The target was the regulatory protein LuxR from Rhizobiaceae, or possibly a single domain of it. Its sequence: MVDLSPVELSLFDAIAKRLFWKLLELTDPEIMAELVSRVEVQMTRREMEALHYLADGMTSNDIGKVLDISSHTVDWYMNGIQEKLKAKNRHHVVALAFRLGLIS

The binder was a 119-residue nanobody, numbered here sequentially along the chain rather than by an antibody scheme. Its starting sequence: QVQLVESGGGLVQAGGSLRLSCAASGITLSDYNTGWYRQAPGKERELVAGIYAGTGALYYADSVKGRFTISRDNAKNTVYLQMNSLKPEDTAVYYCAAINLDDDPTEYWGQGTQVTVSS

A model of the two together, with the target as the first chain:
């Protein structure tokens, strides 16, 4: 039984994320495609739509207008994507989305 | 027929506390992303606190972190917002929202409850 402090859990999580990205950079293309497919399967259609517009530089307000939903609902999509990708902020979301091949 | 009914608003002195409740009928709140928005006069409605469906992950706006706590009682189909250390800047109409973020998102909104924090 391992009893880790909040600091130790945060450090372990940071190491695991960095190792994951290194594996993506060095891994066989077939394994990379499988990992991307798993992330994409977890993304909803609306999340993918919002992600494409975010990558085009649109604000939550702009995205809401295109999708005919409130900018506040867009923020729920963005926060959800950020959690799924374990991103630190929206800039990081876009960077990770390109790295993973979710957008091009 | 879906209804979200807010209660618990009112007038309170700065530094005081209020607990808002939002009772839902016609939907099961745990299937929805649920949260509290507020709108001060002349300002846009902003998300204050939320609970994501499935994961149960919590969101808090920076302006309320450490002071507000969101919770949900699934047996009562009710979401709560505990507001402590209230400031005049927290004065607003507070709205409960339940949002399904699937392929065809559905948004349900309550009618709002007024919170007024006097100095």
């Amino acid at each position: 039984m391992v009893d880790l402090s909040p600091v130790e859990l945060s450090l372990f999580d940071a190491i695991a994320k960095r190792l994951f990205w290194k594996l993506l950079e060095l891994t066989d293309p077939e394994i990379m495609a499988e990992l991307v497919s798993r992330v994409e399967v977890q993304m909803t259609r609306r999340e993918m739509e919002a992600l494409h517009y975010l990558a085009d530089g649109m604000t939550s307000n702009d995205i809401g207008k295109v999708l005919d939903i409130s900018s506040h609902t867009v923020d729920w999509y963005m926060n959800g994507i950020q959690e799924k990708l374990k991103a630190k902020n929206r800039h990081h979301v876009v960077a990770l989305a390109f790295r993973l091949g979710l957008i091009s | 027929q879906v209804q979200l009914v807010e209660s618990g608003g009112g007038l309170v002195q700065a530094g005081g506390s209020l607990r808002l409740s939002c009772a839902a009928s016609g939907i099961t709140l745990s299937d929805y992303n649920t949260g509290w928005y507020r709108q001060a006069p002349g300002k846009e409605r902003e998300l204050v606190a939320g609970i994501y469906a499935g994961t149960g992950a919590l969101y808090y706006a920076d302006s309320v972190k450490g002071r507000f706590t969101i919770s949900r009682d699934n047996a009562k189909n009710t979401v709560y917002l505990q507001m402590n250390s209230l400031k005049p800047e927290d004065t607003a109409v507070y709205y409960c929202a339940a949002i399904n973020l699937d392929d065809d998102p559905t948004e349900y909104w309550g009618q709002g409850t007024q919170v007024t924090v006097s100095s």

The site on LuxR was mostly helical, comprising Pro6, Arg45, Arg46, His72, Thr73, Trp76, Tyr77, Asn79 and Gly80, with Ile69 and Ser70 in a loop. All structures and binding outcomes described here were computed, and none was measured. Each candidate was built on the working design, the best one so far, and compared with it. At the outset that was the starting nanobody, which could not be placed on the target with confidence.

With Y59S applied in CDR2, predicted binding was maintained. The swap traded an aromatic ring for a small hydroxyl side chain, but neither version had a reliable pose, so I could assign no contact to either residue. Tyr59 stayed.

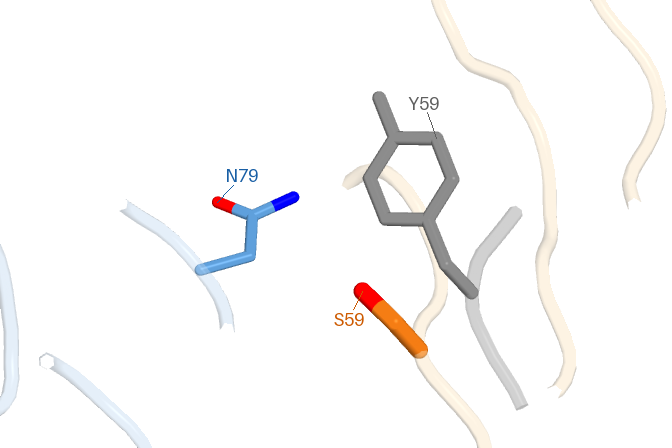
Y59S near the target's Asn79, with the old side chain in gray, the new one in orange and target residues in blue. In every panel, a dashed line is a polar contact in that particular model; only those that persist from model to model count as bonds in the text.

The next candidate combined G50W in CDR2 with D102V and P105W in CDR3, and the computed verdict was an impaired binder. It added bulky indoles and removed a charge and a proline's backbone restraint. Any of those could have hurt, and with no dependable pose I could not separate them.

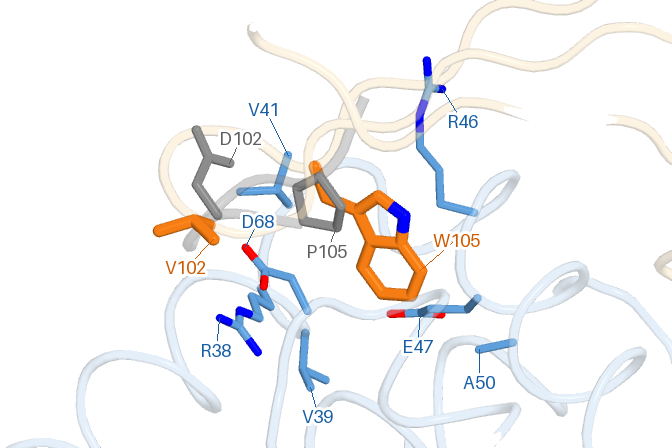
P105W and D102V, with the old binder laid onto the new pose, near target residues including Arg38, Arg46, Glu47 and Asp68.

The predicted affinity of Y52L, in CDR2, came out even with the working design. Leucine kept a greasy side chain while giving up the ring and hydroxyl. The placement remained uncertain, and the swap was not kept.

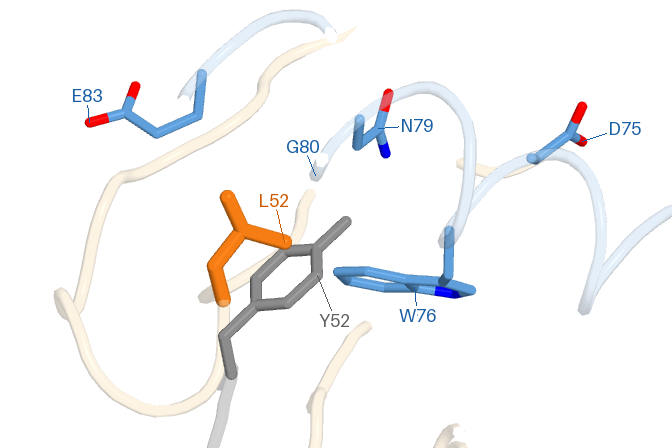
Y52L beside the target's Asp75, Trp76, Asn79, Gly80 and Glu83.

With I51V and Y52V in CDR2 and D103G in CDR3, binding was presumably reduced. All three shortened side chains, and the glycine also removed a charge and may have loosened its loop. There were no trustworthy contacts to say which mattered.

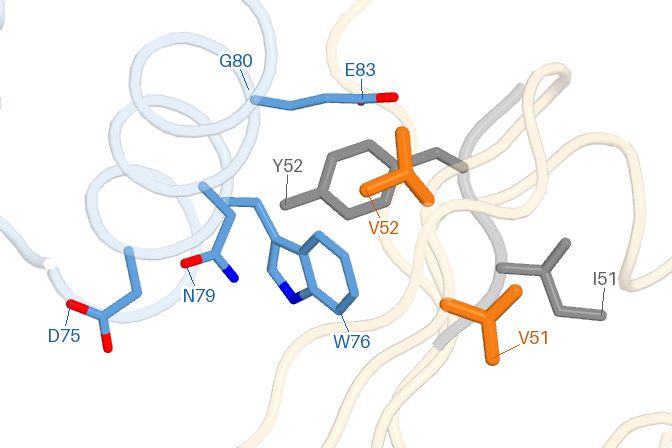
Y52V and I51V, with the target's Asp75, Trp76, Asn79, Gly80 and Glu83.

For N33F, in CDR1, the prediction was a poorer binder. A small polar amide became a large nonpolar ring, and since this swap came alone, the loss belonged to it. The model settled on no position before or after, so the cause stayed unclear.

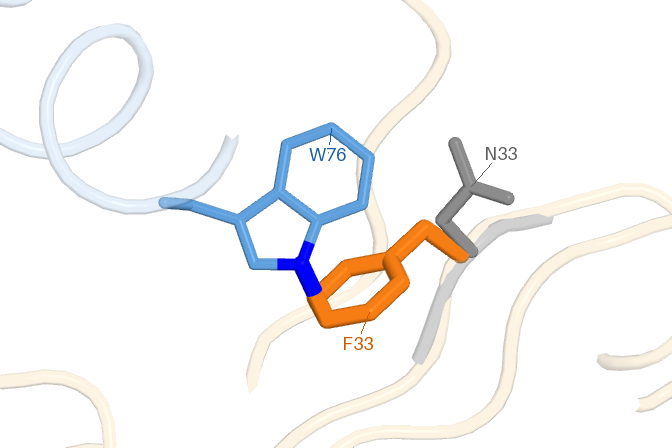
N33F near the target's Trp76, with the old binder laid onto the new pose.

Y52D came out level with the working design in predicted affinity. A carboxylate therefore did about as well here as leucine or tyrosine. I took that indifference to reflect a binder that had yet to find its seat, and learned little from it about the position.

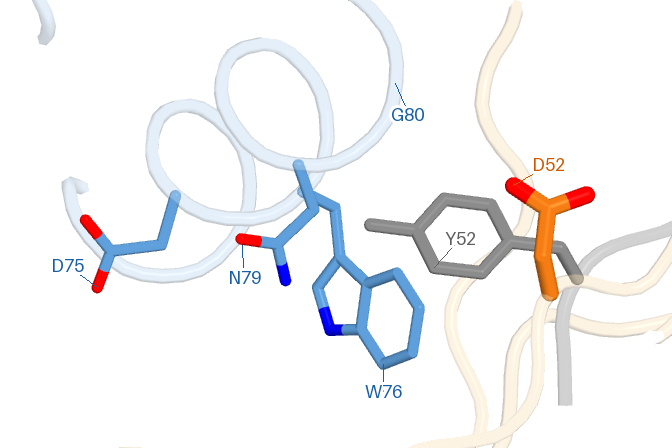
Y52D beside the target's Asp75, Trp76, Asn79 and Gly80.

With L101T in CDR3, modelled binding was essentially unchanged. The smaller, more polar threonine left the nanobody's position as doubtful as before, and Leu101 was retained.

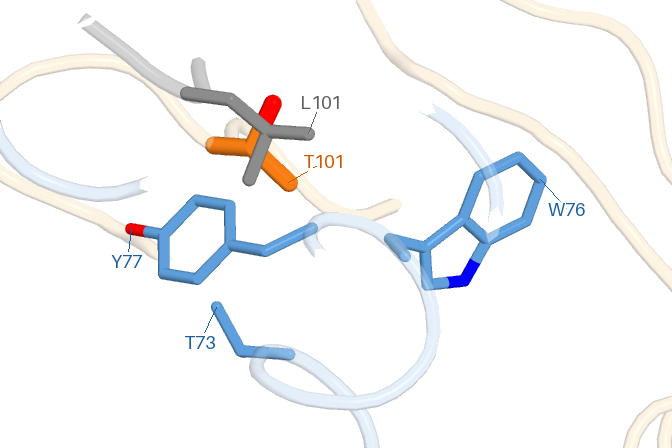
L101T with the target's Thr73, Trp76 and Tyr77.

G35Q in CDR1, Y52T in CDR2 and E107D in CDR3 together gave a predicted weaker binder. They put a side chain where glycine had none, removed a ring and shortened an acid. Without a credible complex, I could blame no one swap.

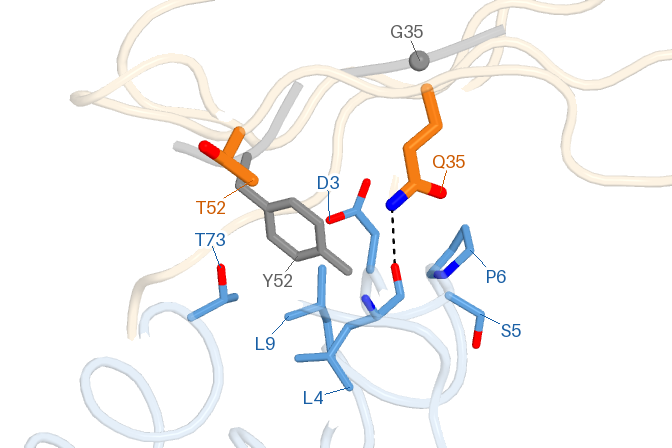
Y52T and G35Q, with the old binder laid onto the new pose, near target residues including Leu4, Pro6, Leu9 and Thr73.

I51V on its own came out even in computed affinity, again without a firm pose. Losing this methyl group in CDR2 seemed harmless, which suggested that the earlier drop with I51V, Y52V and D103G involved the other swaps or the combination.

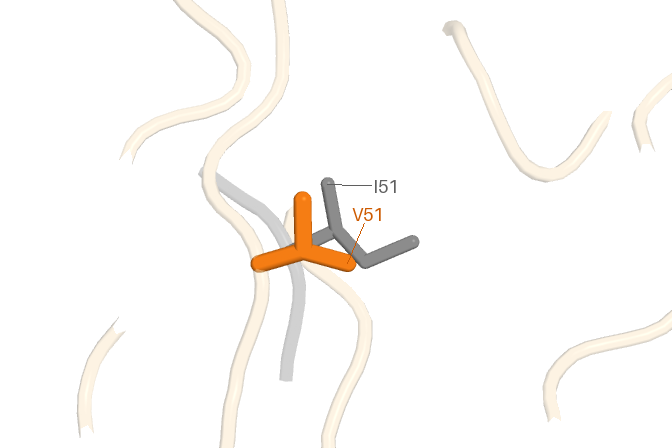
I51V, with no target residue close enough to be drawn.

With I51L, predicted binding held steady. Moving the branch point of the side chain did nothing to resolve the placement. Position 51 appeared to tolerate similar aliphatic residues, and isoleucine stayed.

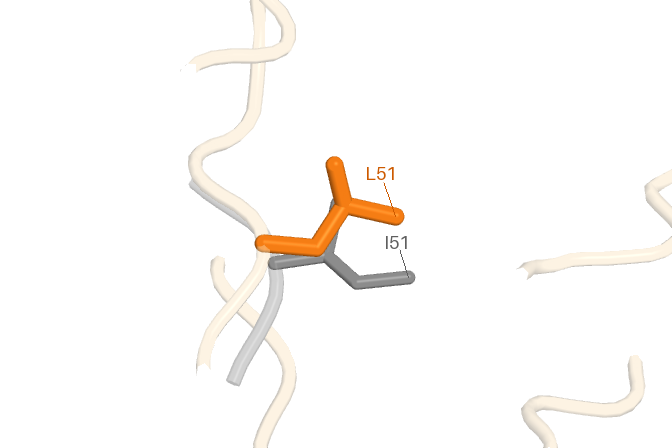
I51L, with no target residue near enough to be shown.

For E107Q, in CDR3, the computed verdict was an improved binder. The nanobody now took up a definable position, with Gln107 hydrogen bonding to the target's Ser70. Glutamine has nearly the reach of glutamate, and its neutral amide can both donate to and accept from a serine hydroxyl. That bond may have helped, though I had no earlier pose to compare it with. This became the working design.

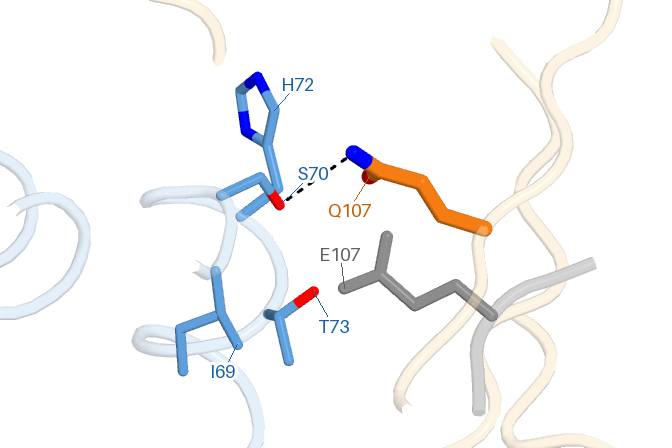
E107Q beside the target's Ile69, Ser70, His72 and Thr73.

The next candidate carried T34M in CDR1 with I99F and Q107E in CDR3, and its predicted affinity came out far ahead. Ile99 had rested against the target's Trp76 alone, whereas Phe99 spread across His72, Thr73 and Trp76, as a flat ring can among neighboring side chains on a helix face. The restored Glu107 hydrogen bonded to both Ser70 and Thr73, so a negative charge was evidently acceptable there. Met34, like the threonine before it, only grazed Trp76.

Some contacts went in exchange. The binder's Tyr37 lost a hydrogen bond to the backbone of the target's His72, the binder's own Arg45 left that histidine, and its Tyr59 drew back from the target's Asn79. Phe99 looked the likeliest source of the gain, but no variant isolated it. All three swaps were carried forward, leaving the working design different from the start only by Met34 and Phe99.

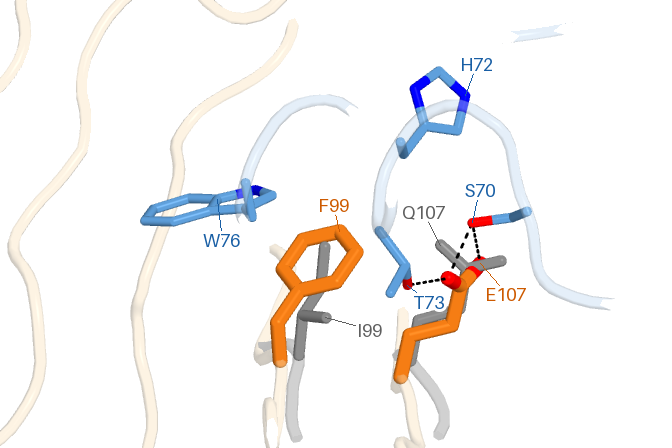
I99F and Q107E with the target's Ser70, His72, Thr73 and Trp76.

With N33P in CDR1 and F99I and D103Y in CDR3, binding was predicted to fall sharply, and the pose dissolved. Asn33 had lain against the target's Trp76, and Phe99 had covered His72, Thr73 and Trp76. Asp103 had formed a salt bridge with the target's Arg45, while leaning on Arg46 and making a backbone hydrogen bond with it. Tyrosine could not replace that charge pairing, and proline may have distorted CDR1, but the damage could not be apportioned.

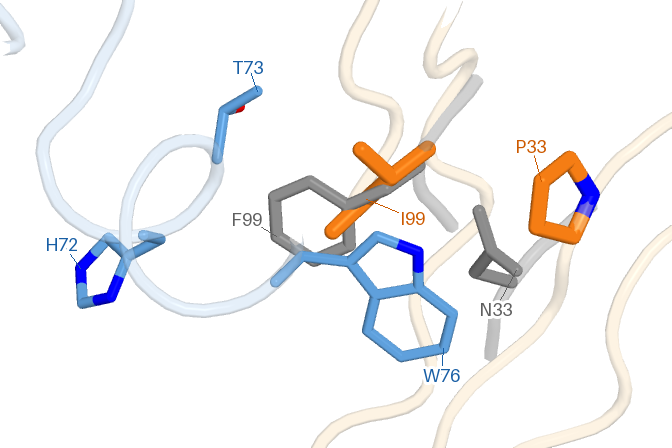
F99I and N33P beside the target's His72, Thr73 and Trp76.

P105D, in CDR3, was computed to be an impaired binder. Pro105 had nestled against the target's Ile69 and Thr73. Asp105 still touched Ile69, and it gained a salt bridge to Arg46 along with packing and a hydrogen bond at Tyr77. However, the Thr73 contact went, as did the backbone hydrogen bond between the binder's Asp103 and the target's Arg46. My inference was that proline held the loop in a useful shape, worth more than the added polar contacts, which also carry a cost in shedding water. Pro105 stayed.

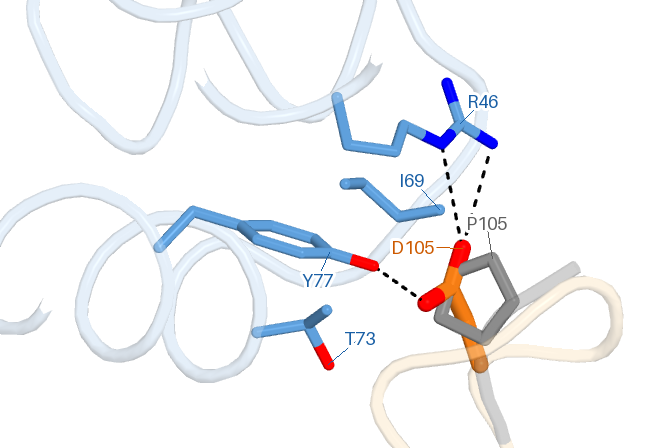
P105D with the target's Arg46, Ile69, Thr73 and Tyr77.

M34T in CDR1 with F99I and T106K in CDR3 came out far behind in predicted affinity, with no reliable placement. Met34 had only brushed the target's Trp76 and Thr106 had made no lasting contact, so the obvious casualty was the Phe99 ring over His72, Thr73 and Trp76. This candidate was simply the starting sequence plus Lys106. Its failure fitted an important role for Phe99, without excluding effects from the other swaps.

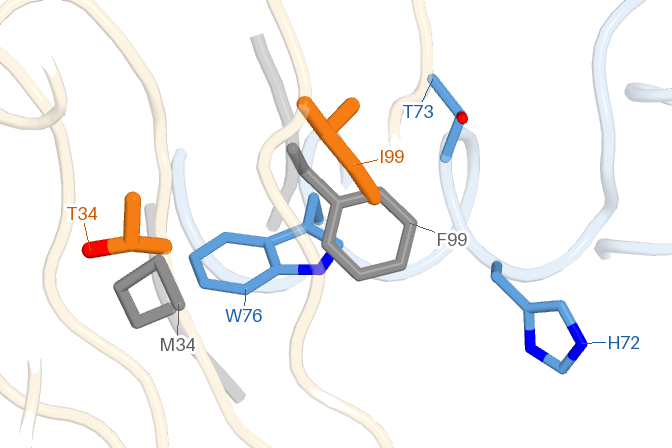
F99I and M34T near the target's His72, Thr73 and Trp76.

With G35W in CDR1 and D102W and P105Y in CDR3, modelled binding was greatly reduced, and the complex was no longer well defined. Gly35 had been just within reach of the target's Trp76, Asp102 had made a backbone hydrogen bond with Tyr77, and Pro105 had sat against Ile69 and Thr73. Large rings at these positions may have crowded the interface or reshaped CDR3, although the combination hid their individual effects.

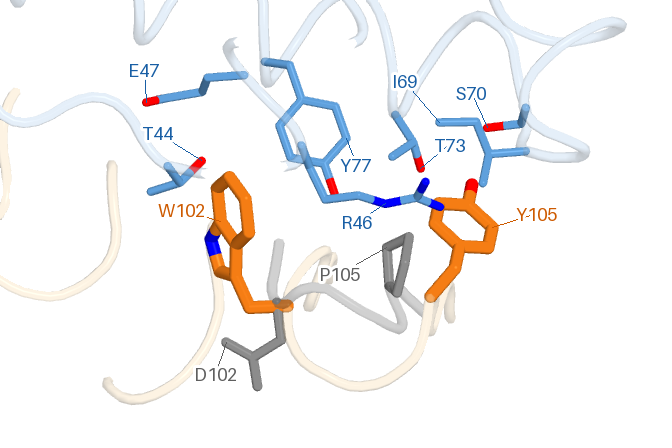
P105Y and D102W, with the variant laid onto the earlier design's pose, near target residues including Arg46, Ile69, Thr73 and Tyr77.

For Y59L, in CDR2, the predicted verdict was a stronger binder. Tyr59 had made only glancing contact with the target's Asn79, while Leu59 settled against both Trp76 and Asn79. The binder's Leu47 lost its own contact with Trp76. A compact, branched hydrophobe plausibly fitted beside the indole better than the long phenol had. Serine had made no difference here earlier, but it offered little nonpolar surface and was tried before there was a stable pose. Leu59 was kept.

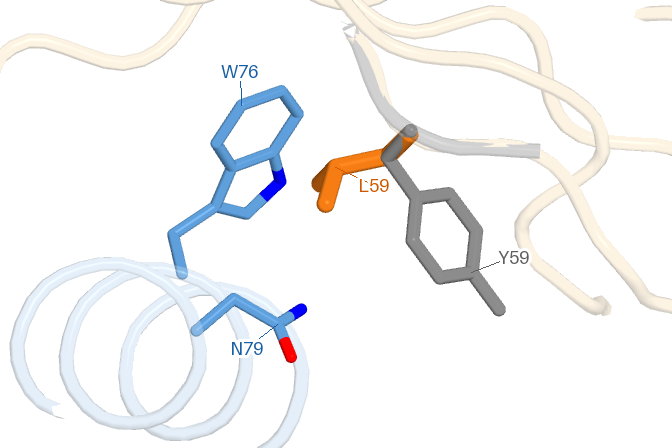
Y59L beside the target's Trp76 and Asn79, with the old binder laid onto the new pose.

That candidate was the best of the run. It differed from the start by T34M, Y59L and I99F and was predicted to bind far better, with an interface modelled at moderate confidence. Its sequence: QVQLVESGGGLVQAGGSLRLSCAASGITLSDYNMGWYRQAPGKERELVAGIYAGTGALLYADSVKGRFTISRDNAKNTVYLQMNSLKPEDTAVYYCAAFNLDDDPTEYWGQGTQVTVSS

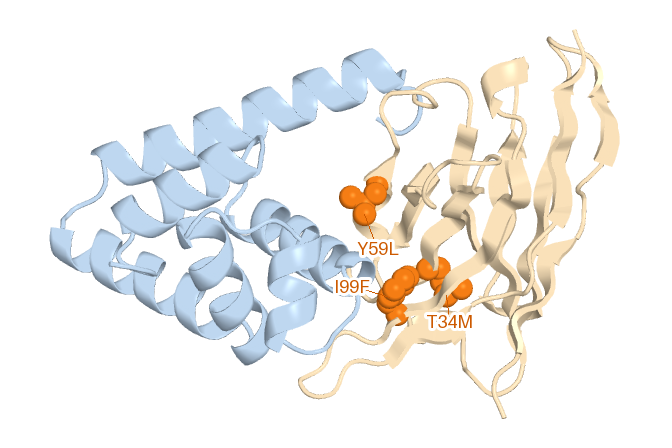
The whole final complex, with the target in pale blue, the binder in pale orange and the side chains that differ from the start as orange spheres.

Taken together, the predictions favored a binder that surrounded the target's Trp76 and covered the helix around it. That meant an aromatic ring at binder position 99, spanning His72, Thr73 and Trp76, and a compact hydrophobe at 59, against Trp76 and Asn79. The binder's Asn33 also touched Trp76, and its Leu101 met both Trp76 and Tyr77. Its Tyr52 lay along Trp76, Asn79 and Gly80, hydrogen bonding to the backbone at Trp76 and Gly80, though it was never varied once the pose was established. From the framework, Tyr37 hydrogen bonded to the target's Trp76 and joined Trp109 against His72. Met34 came along without a clear interface role.

Around that core, the models favored a long hydrogen-bonding side chain at binder position 107, with glutamate reaching the target's Ser70 and Thr73. They also favored keeping the rest of CDR3 intact, with Asp102 and Asp103 making backbone hydrogen bonds with the target's Tyr77 and Arg46 respectively, and Pro105 finally resting against Thr73 and Tyr77. They argued against phenylalanine at 33 and against trading Pro105 for aspartate, even for a salt bridge. Less certainly, since these swaps came only in combinations, they disfavored returning to isoleucine at 99, giving up Asp103, or putting bulky rings at 35, 50, 102 and 105.